Biochemist: The target is a YolD-like protein from Ruminococcus, possibly just one domain of it: MSAYDRAAQFSSFNALEGYEDMVGEEAREVGQMETLTESEMEVLNQKINLIADVLEDGHYPVLKFTYFLNDSMKQGGSYVTMTERVRKIDVVGRKIQLFRTVGASKSYMELEMDKIKDISGDLVDFIE

The starting binder is a nanobody, numbered sequentially along its chain: QVQLVESGGGLVQAGGSLRLSCAASGIIFSNLPNAWYRQDPGKQRALVARITLTGRTNYDDSVKGRFTISRDNAKNTVHLQMNSLKPEDTAVYYCNAFNLLLNLHYWGQGTQVTVSS

The predicted pose of the binder on its target:
């Protein structure tokens, strides 16, 4: 993946936040990232491990991520949901890569594990 | 507080078998990837066998066909069946569980395996 492709992914992913800057800082609502309980972290860990297992089998599941996006202008951010096909898990970098197609170009986005609040979808919903 | 406790090590003649066991408290093995590692003096721990949440296994080439990792979810234990042992299998063996989200390994105290010729 070229440096341009990575930059394009982040630019596409953050397009709405760029628009929010034009609306004005005082008008935007931001919050702090939530701290997961030990039980919530255990559930999330089980979901991520199961995803890793099916990726090793050559299956690329489509899942919904609840993810914290930092605001480009203020401290804090907001939670967004995104439904995307999982490409790989980078354990050392602590990231989950998702497939994304932007126009004719193939690209991906990376989610930091620490910013994921929840993952849902048929593969993982039985984990509670 | 997480605790992993290995057992089943010892002295065995070449060609023999041993079964290592690892019992966990404070975690549930079926919720995490599990593994056995070995350590030679002065070296870093090396992966011997691993088992995932869905039961997929992976082995170091030197032990394929001779060692089998397994998990007993009812007893919360992980095992390493070691067959056709060779002197080069002599090492301290460690049980491991890995919390992927925290990038954190849990280790047992280790159990010595000694294979005499």
């Amino acid at each position: 993946m070229s440096a341009y492709d990575r930059a394009a992914q982040f630019s596409s992913f953050n397009a709405l936040e760029g628009y929010e800057d034009m609306v004005g800082e005082e008008a935007r609502e931001v919050g702090q990232m939530e701290t997961l309980t030990e039980s919530e972290m255990e559930v999330l860990n089980q979901k991520i491990n199961l995803i890793a297992d099916v990726l090793e089998d050559g299956h690329y599941p489509v899942l919904k991520f609840t993810y914290f996006l930092n605001d480009s202008m203020k401290q804090g951010g907001s939670y967004v949901t995104m439904t995307e096909r999982v490409r790989k898990i980078d354990v050392v970098g602590r990231k989950i890569q998702l497939f994304r197609t932007v126009g004719a170009s193939k690209s991906y986005m990376e989610l930091e594990m620490d910013k994921i609040k929840d993952i849902s979808g048929d593969l993982v919903d039985f984990i509670e | 507080q997480v605790q992993l406790v290995e057992s089943g090590g010892g002295l065995v003649q070449a060609g023999g078998s041993l079964r290592l066991s690892c019992a966990a408290s404070g975690i549930i093995f079926s919720n995490l990837p599990n593994a056995w590692y070995r350590q030679d003096p002065g070296k870093q721990r090396a992966l011997v066998a691993r088992i995932t949440l869905t039961g997929r296994t992976n082995y170091d080439d030197s032990v394929k066909g001779r060692f089998t990792i397994s998990r007993d979810n009812a007893k919360n234990t992980v095992h390493l069946q070691m067959n056709s042992l060779k002197p080069e299998d002599t090492a301290v063996y460690y049980c491991n569980a890995f919390n992927l989200l925290l990038n954190l390994h849990y280790w047992g105290q280790g159990t010595q395996v000694t294979v005499s010729s």

Where does it sit?

Structural biologist: Mostly along the target's helical stretch from M41 to D57. CDR1 lies near target E42, Q46 and N49, while CDR2 faces the acidic D53, E56 and D57. CDR3 meets a largely hydrophobic patch of target M41, L44, I48, V91 and M113, bordered by N45 and R94. Every structure and binding outcome here is a computer prediction, not a measurement.

Biochemist: We begin with P33Y and R50K. The binder's P33 rests against target N49, and its R50 forms a salt bridge with target E56. What happens?

Structural biologist: Predicted affinity falls, so the starting design stays. No reliable pose emerges. Tyrosine may crowd the helix, or lysine may bridge less well than arginine, but the two effects can't be separated.

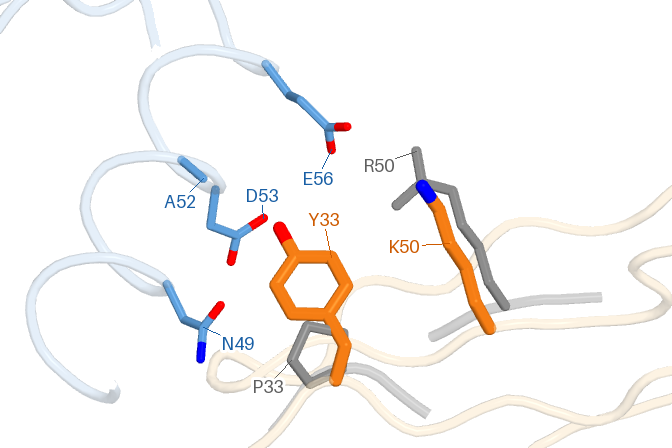
P33Y and R50K near target N49, D53 and E56, with old side chains gray, new ones orange and target residues blue. Dashes in these pictures mark polar contacts in a single prediction; the description keeps to bonds found in a majority of the models.

Biochemist: What about F98Y with L101F in CDR3? F98 touches target V91. L101 nestles among target M41, L44, N45 and M113, its backbone hydrogen-bonding to N45 and R94.

Structural biologist: The pair lowers predicted affinity, again without a trustworthy pose. A rigid ring may not fit where leucine sits, though the tyrosine could also be responsible.

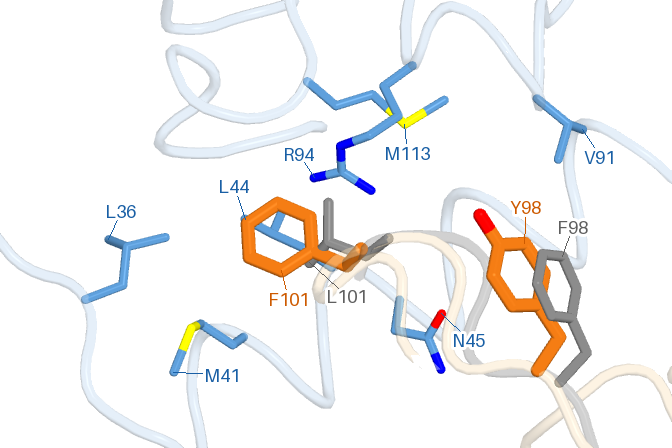
L101F and F98Y with target M41, L44, V91 and M113.

Biochemist: Take L32N in CDR1, where the leucine only grazes target N45 and N49.

Structural biologist: Predicted affinity rises sharply, making this the best design so far. N32 hydrogen-bonds to target N45. A small amide probably suits these polar neighbors better than a greasy side chain making little contact.

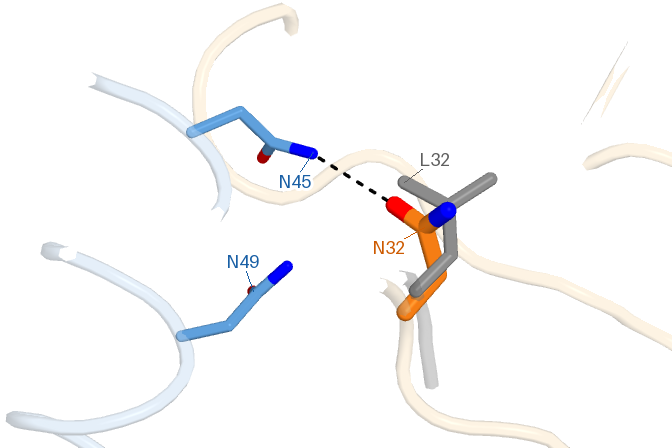
L32N beside target N45 and N49.

Biochemist: Building on that, how does F98Y do alone, at the contact with target V91?

Structural biologist: Predicted affinity falls, and F98 stays. The tyrosine hardly reaches V91. Its added hydroxyl may be awkward to accommodate beside a nonpolar partner.

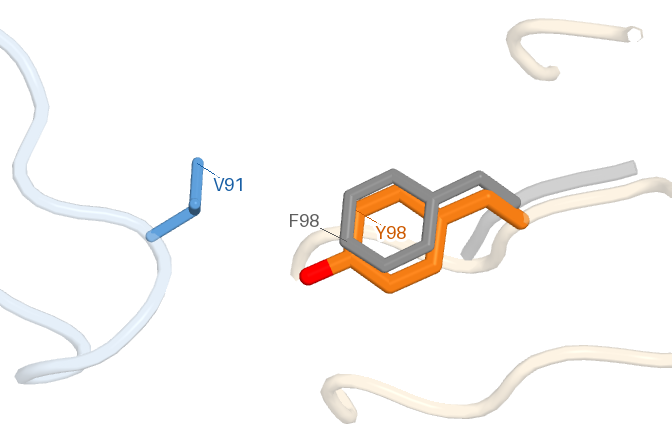
F98Y beside target V91.

Biochemist: Now N32S, T52Y and L102I. N32 has its bond to target N45, T52 in CDR2 hydrogen-bonds to target D53, and L102 brushes target M41 and R94.

Structural biologist: There is a large fall in predicted affinity, and the binder can't be placed with confidence. Serine may be too short for N45, or tyrosine too bulky beside D53, but no single mutation can be blamed. None is kept.

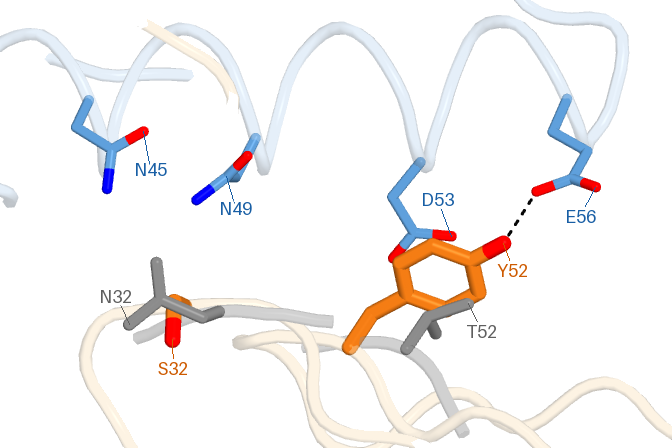
T52Y and N32S near target N45, N49 and D53.

Biochemist: And P33R with L53V? Both original binder residues lean on target N49.

Structural biologist: Predicted affinity rises, and both mutations enter the best design so far. R33 forms salt bridges with target D53 and E56, while V53 keeps the N49 contact. The binder's N31 gains a backbone bond to target N45, its L100 trades target I48 and M113 for N49, and its R56 loses a bridge to D53. A positive charge facing acidic residues is the plausible gain, although the valine's share is unknown.

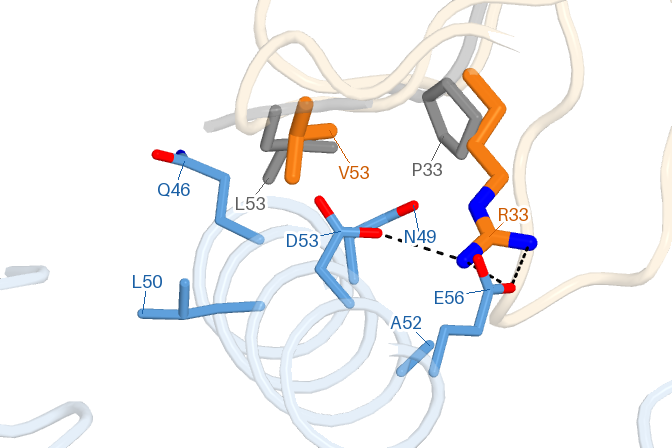
L53V and P33R with target N49, D53 and E56.

Biochemist: That valine sits against target N49. What does V53K do?

Structural biologist: Predicted affinity is essentially unchanged, so valine stays. Lysine stretches along target Q46, N49 and L50, with a backbone bond to D53, but forms no salt bridge. The added contact may just offset the cost of confining a flexible, charged side chain.

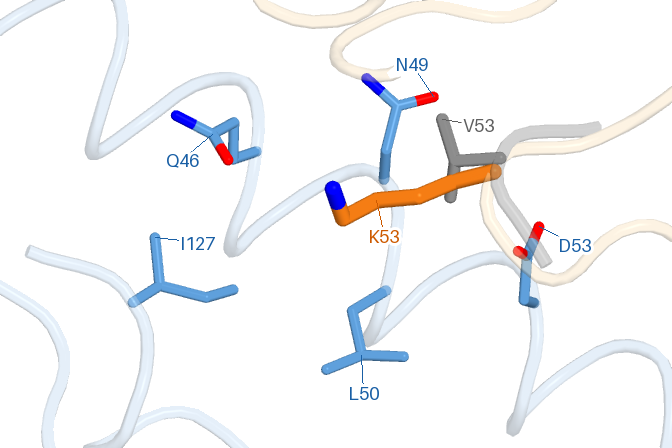
V53K with target Q46, N49, L50 and D53.

Biochemist: Then N103Q in CDR3, where the asparagine lies against target V91 and R94.

Structural biologist: Predicted affinity falls steeply, and N103 is retained. Glutamine still touches R94 and hydrogen-bonds to the V91 backbone, but no longer fits against V91 as before. The extra methylene may spoil a close fit, though the contacts hardly explain so large a loss.

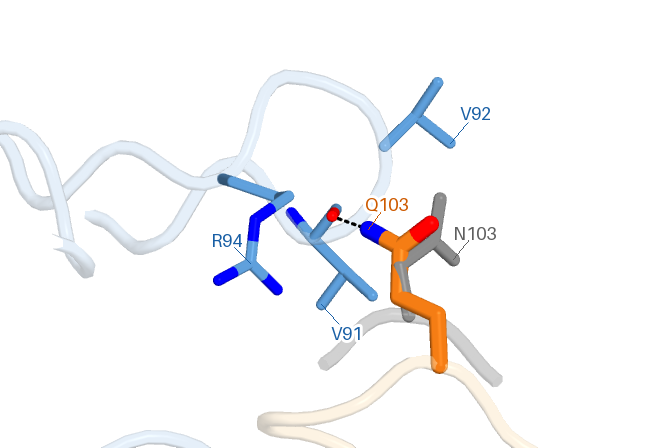
N103Q with target V91, V92 and R94.

Biochemist: Consider N31Y, F98I and L102H. N31 hydrogen-bonds to target E42, touches Q46, and bonds through its backbone to N45 and N49. F98 meets target V91, and L102 skims target R94.

Structural biologist: Together they bring a big fall in predicted affinity and are set aside. The pose shifts: Y31 lies against target Q46, F126 and I127, I98 swaps V91 for a backbone bond to N49, and H102 touches M41. Some bonds form elsewhere, but the binder's T52 and T54 lose hydrogen bonds to target D53. That rearrangement probably costs more than it returns, whichever mutation drives it.

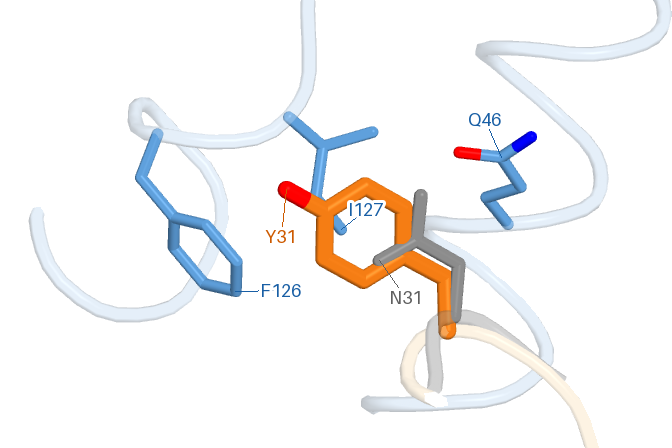
N31Y with target Q46, F126 and I127, the old binder laid onto the new pose.

Biochemist: What about R56A in CDR2? The arginine forms salt bridges with target E56 and D57.

Structural biologist: Predicted affinity falls, so arginine remains. Alanine makes no lasting contact, presumably lacking both the reach and the charge for the helix's acidic end.

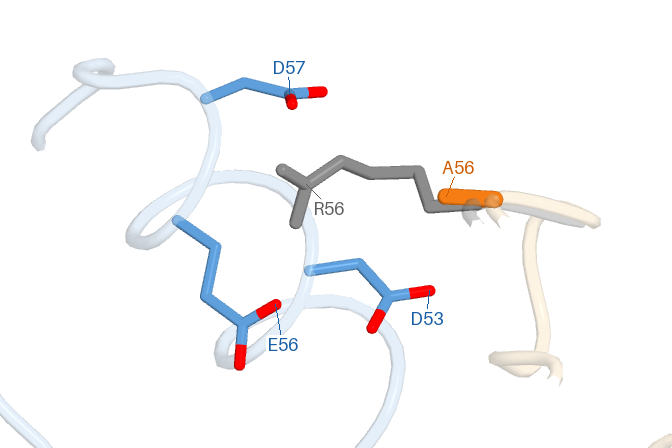
R56A near target D53, E56 and D57.

Biochemist: Next come F29L, N31R and G55L. Neither F29 nor G55 consistently touches the target, while N31 contacts target E42, N45, Q46 and N49.

Structural biologist: This set raises predicted affinity and is carried forward whole. R31 keeps the backbone bonds to N45 and N49 and lies along E42, no longer hydrogen-bonded to it. It adds hydrogen bonds to target Q46 and the backbone of target E128. Neither leucine engages the target, so arginine's reach is a tempting explanation, but they could help indirectly by shaping the loops.

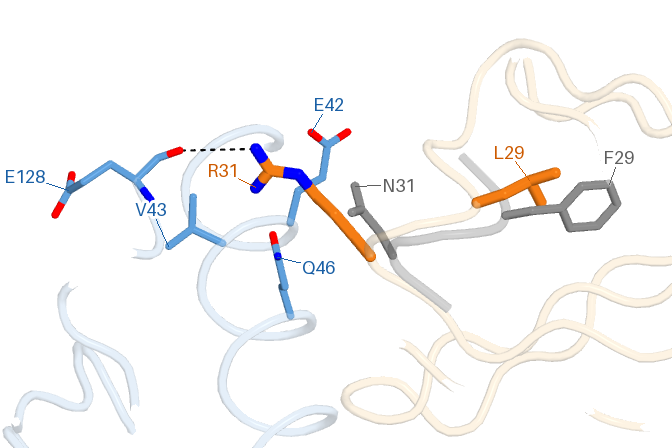
N31R and F29L with target E42, Q46 and E128.

Biochemist: How about R56L, L100N and L101V? R56 pairs with target D57. L100 touches target N49 and V91, L101 fills the patch around target L44, I48 and M113, and both leucine backbones bond to N45.

Structural biologist: Predicted affinity falls a long way, with no dependable pose, and none is kept. Losing the charge fits the R56A result. A polar residue at 100 and a shorter one at 101 may also leave the hydrophobic patch poorly covered.

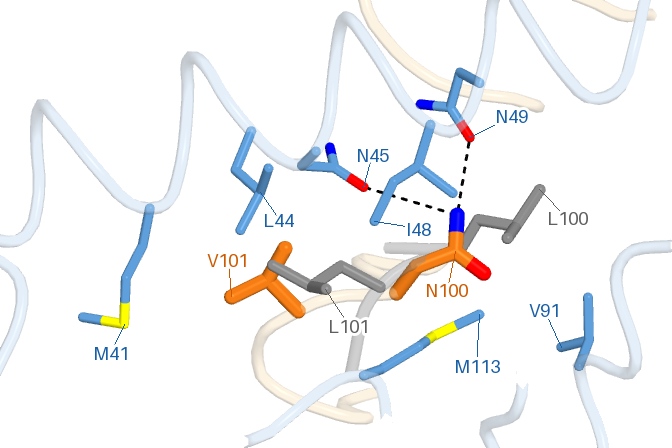
L101V and L100N with target L44, I48, V91 and M113.

Biochemist: Now N99F in CDR3, where the asparagine makes only glancing contact with target N45.

Structural biologist: Predicted affinity holds about level, and N99 stays. The ring settles against N45, but the binder's R31 loses target E42 and E128, and its L101 loses target I48. Gains and losses seem to cancel.

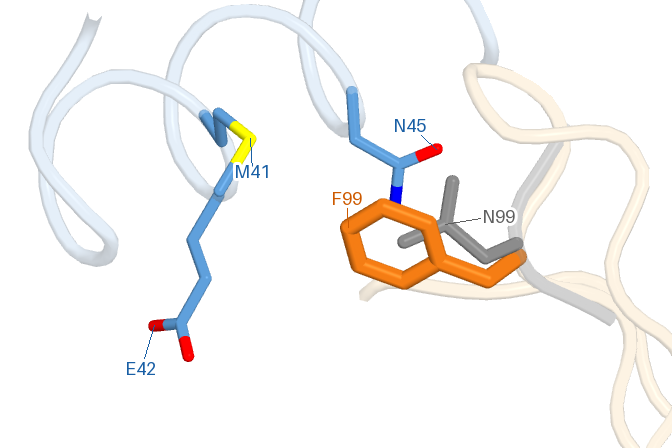
N99F with target M41, E42 and N45.

Biochemist: And N32I, at the residue that hydrogen-bonds to target N45?

Structural biologist: A large fall in predicted affinity leaves N32 in place. Isoleucine makes no stable contact. Neighboring R31 gains a salt bridge to target E42 but loses its bonds to N45, N49 and E128. Together with L32N, this suggests that the amide holds CDR1 against the helix in a way aliphatic side chains can't.

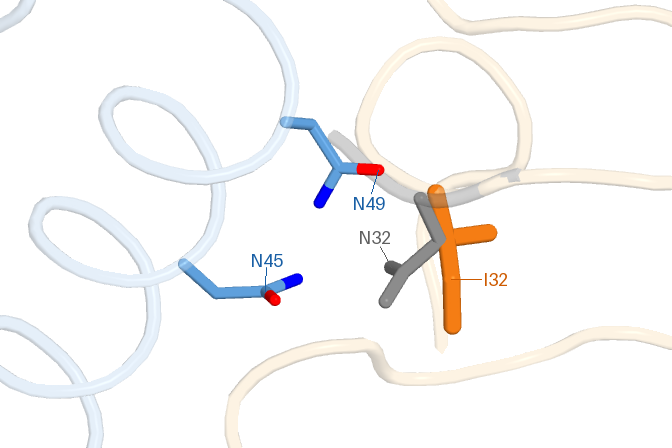
N32I beside target N45 and N49.

Biochemist: Take T54R with N99Q. T54 hydrogen-bonds to target D53 through both side chain and backbone, and N99 just brushes target N45.

Structural biologist: Predicted affinity falls, so neither is adopted. R54 bridges to target D57 and touches L50 and V54, but gives up the side-chain bond to D53. Q99 remains marginal, while the binder's R31 and L101 lose the same contacts as with N99F. The cost could come from either position.

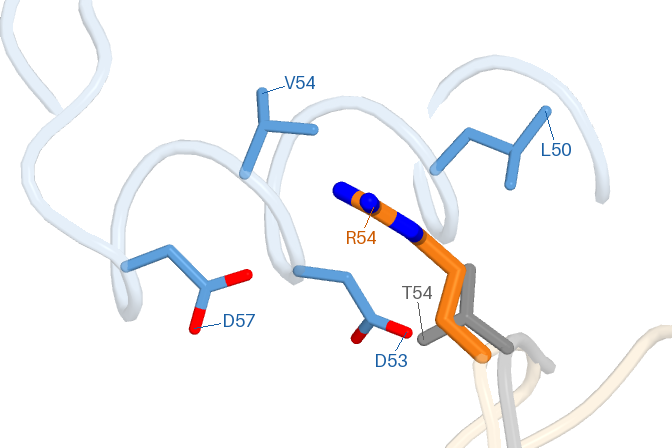
T54R with target L50, D53, V54 and D57.

Biochemist: What of R33M, R50F and T54H? R33 bridges to target D53 and E56, R50 bridges to E56, and T54 bonds to D53.

Structural biologist: Predicted affinity falls heavily, and the best design so far stands. M33 only skims target N49, F50 has no regular partner, and H54 turns toward target Q46, N49 and L50. The binder's R31 also loses several contacts while gaining a bridge to target E42. Stripping partners from the acidic patch probably explains much of the loss, though the shares are unknown.

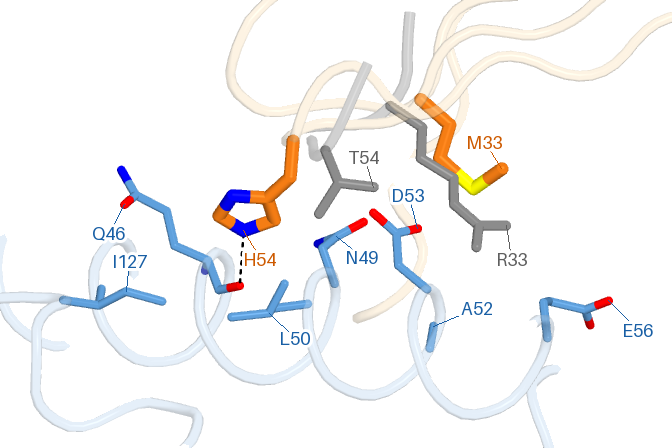
T54H and R33M with target Q46, N49, D53 and E56.

Biochemist: And R56G with N103D? R56 pairs with target D57, and N103 rests against target V91 and R94.

Structural biologist: Predicted affinity falls, and neither is kept. Glycine loses the bridge, as alanine does, and a new backbone bond from binder V53 to target D53 doesn't compensate. D103 scarcely meets V91 or R94, forming no salt bridge despite its charge. Its own effect isn't isolated.

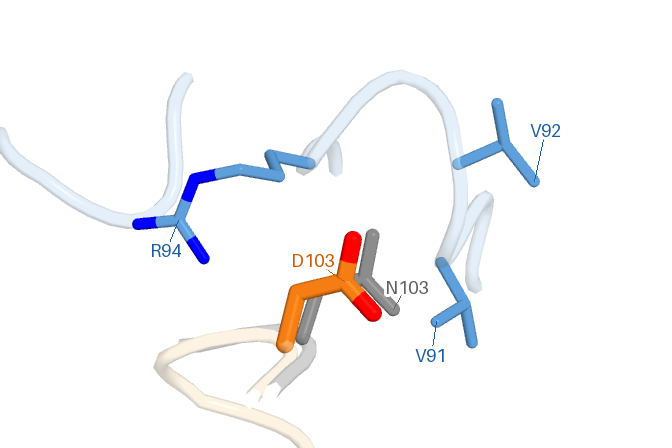
N103D with target V91, V92 and R94.

Biochemist: Which design comes out best overall?

Structural biologist: The one carrying F29L, N31R, L32N, P33R, L53V and G55L. Its predicted affinity is far above that of the start, and its interface is modelled with confidence. Its sequence is: QVQLVESGGGLVQAGGSLRLSCAASGIILSRNRNAWYRQDPGKQRALVARITVTLRTNYDDSVKGRFTISRDNAKNTVHLQMNSLKPEDTAVYYCNAFNLLLNLHYWGQGTQVTVSS

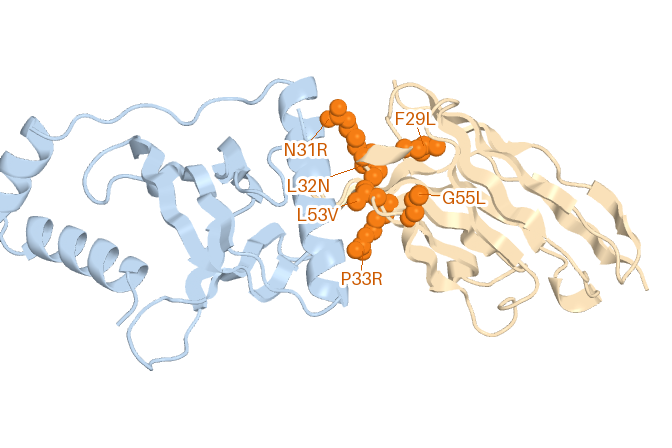
The final complex, target pale blue and binder pale orange, with side chains that differ from the start as orange spheres.

Biochemist: So what does this target want from a binder?

Structural biologist: The predictions favor matching three neighboring surfaces. The acidic patch, target D53, E56 and D57, suits arginines at binder positions 33, 50 and 56, with small hydroxyl-bearing threonines at 52 and 54. Of these, only R56 is tested alone.

The polar middle of the helix favors asparagine at binder position 32, bonded to target N45, the clearest gain from a single mutation. Arginine at 31, reaching target Q46 and E128, belongs to a favorable set.

The hydrophobic patch suits phenylalanine at binder position 98 and a compact asparagine at 103, both against target V91. The leucines at 100 and 101 carry much of this contact, though they are only ever changed alongside other residues.

The predictions argue against aliphatic side chains at 32, tyrosine at 98, glutamine at 103 and removing charges that face the acidic patch. Positions 53 and 99 tolerate the larger residues tried alone, but their extra contact brings no predicted gain.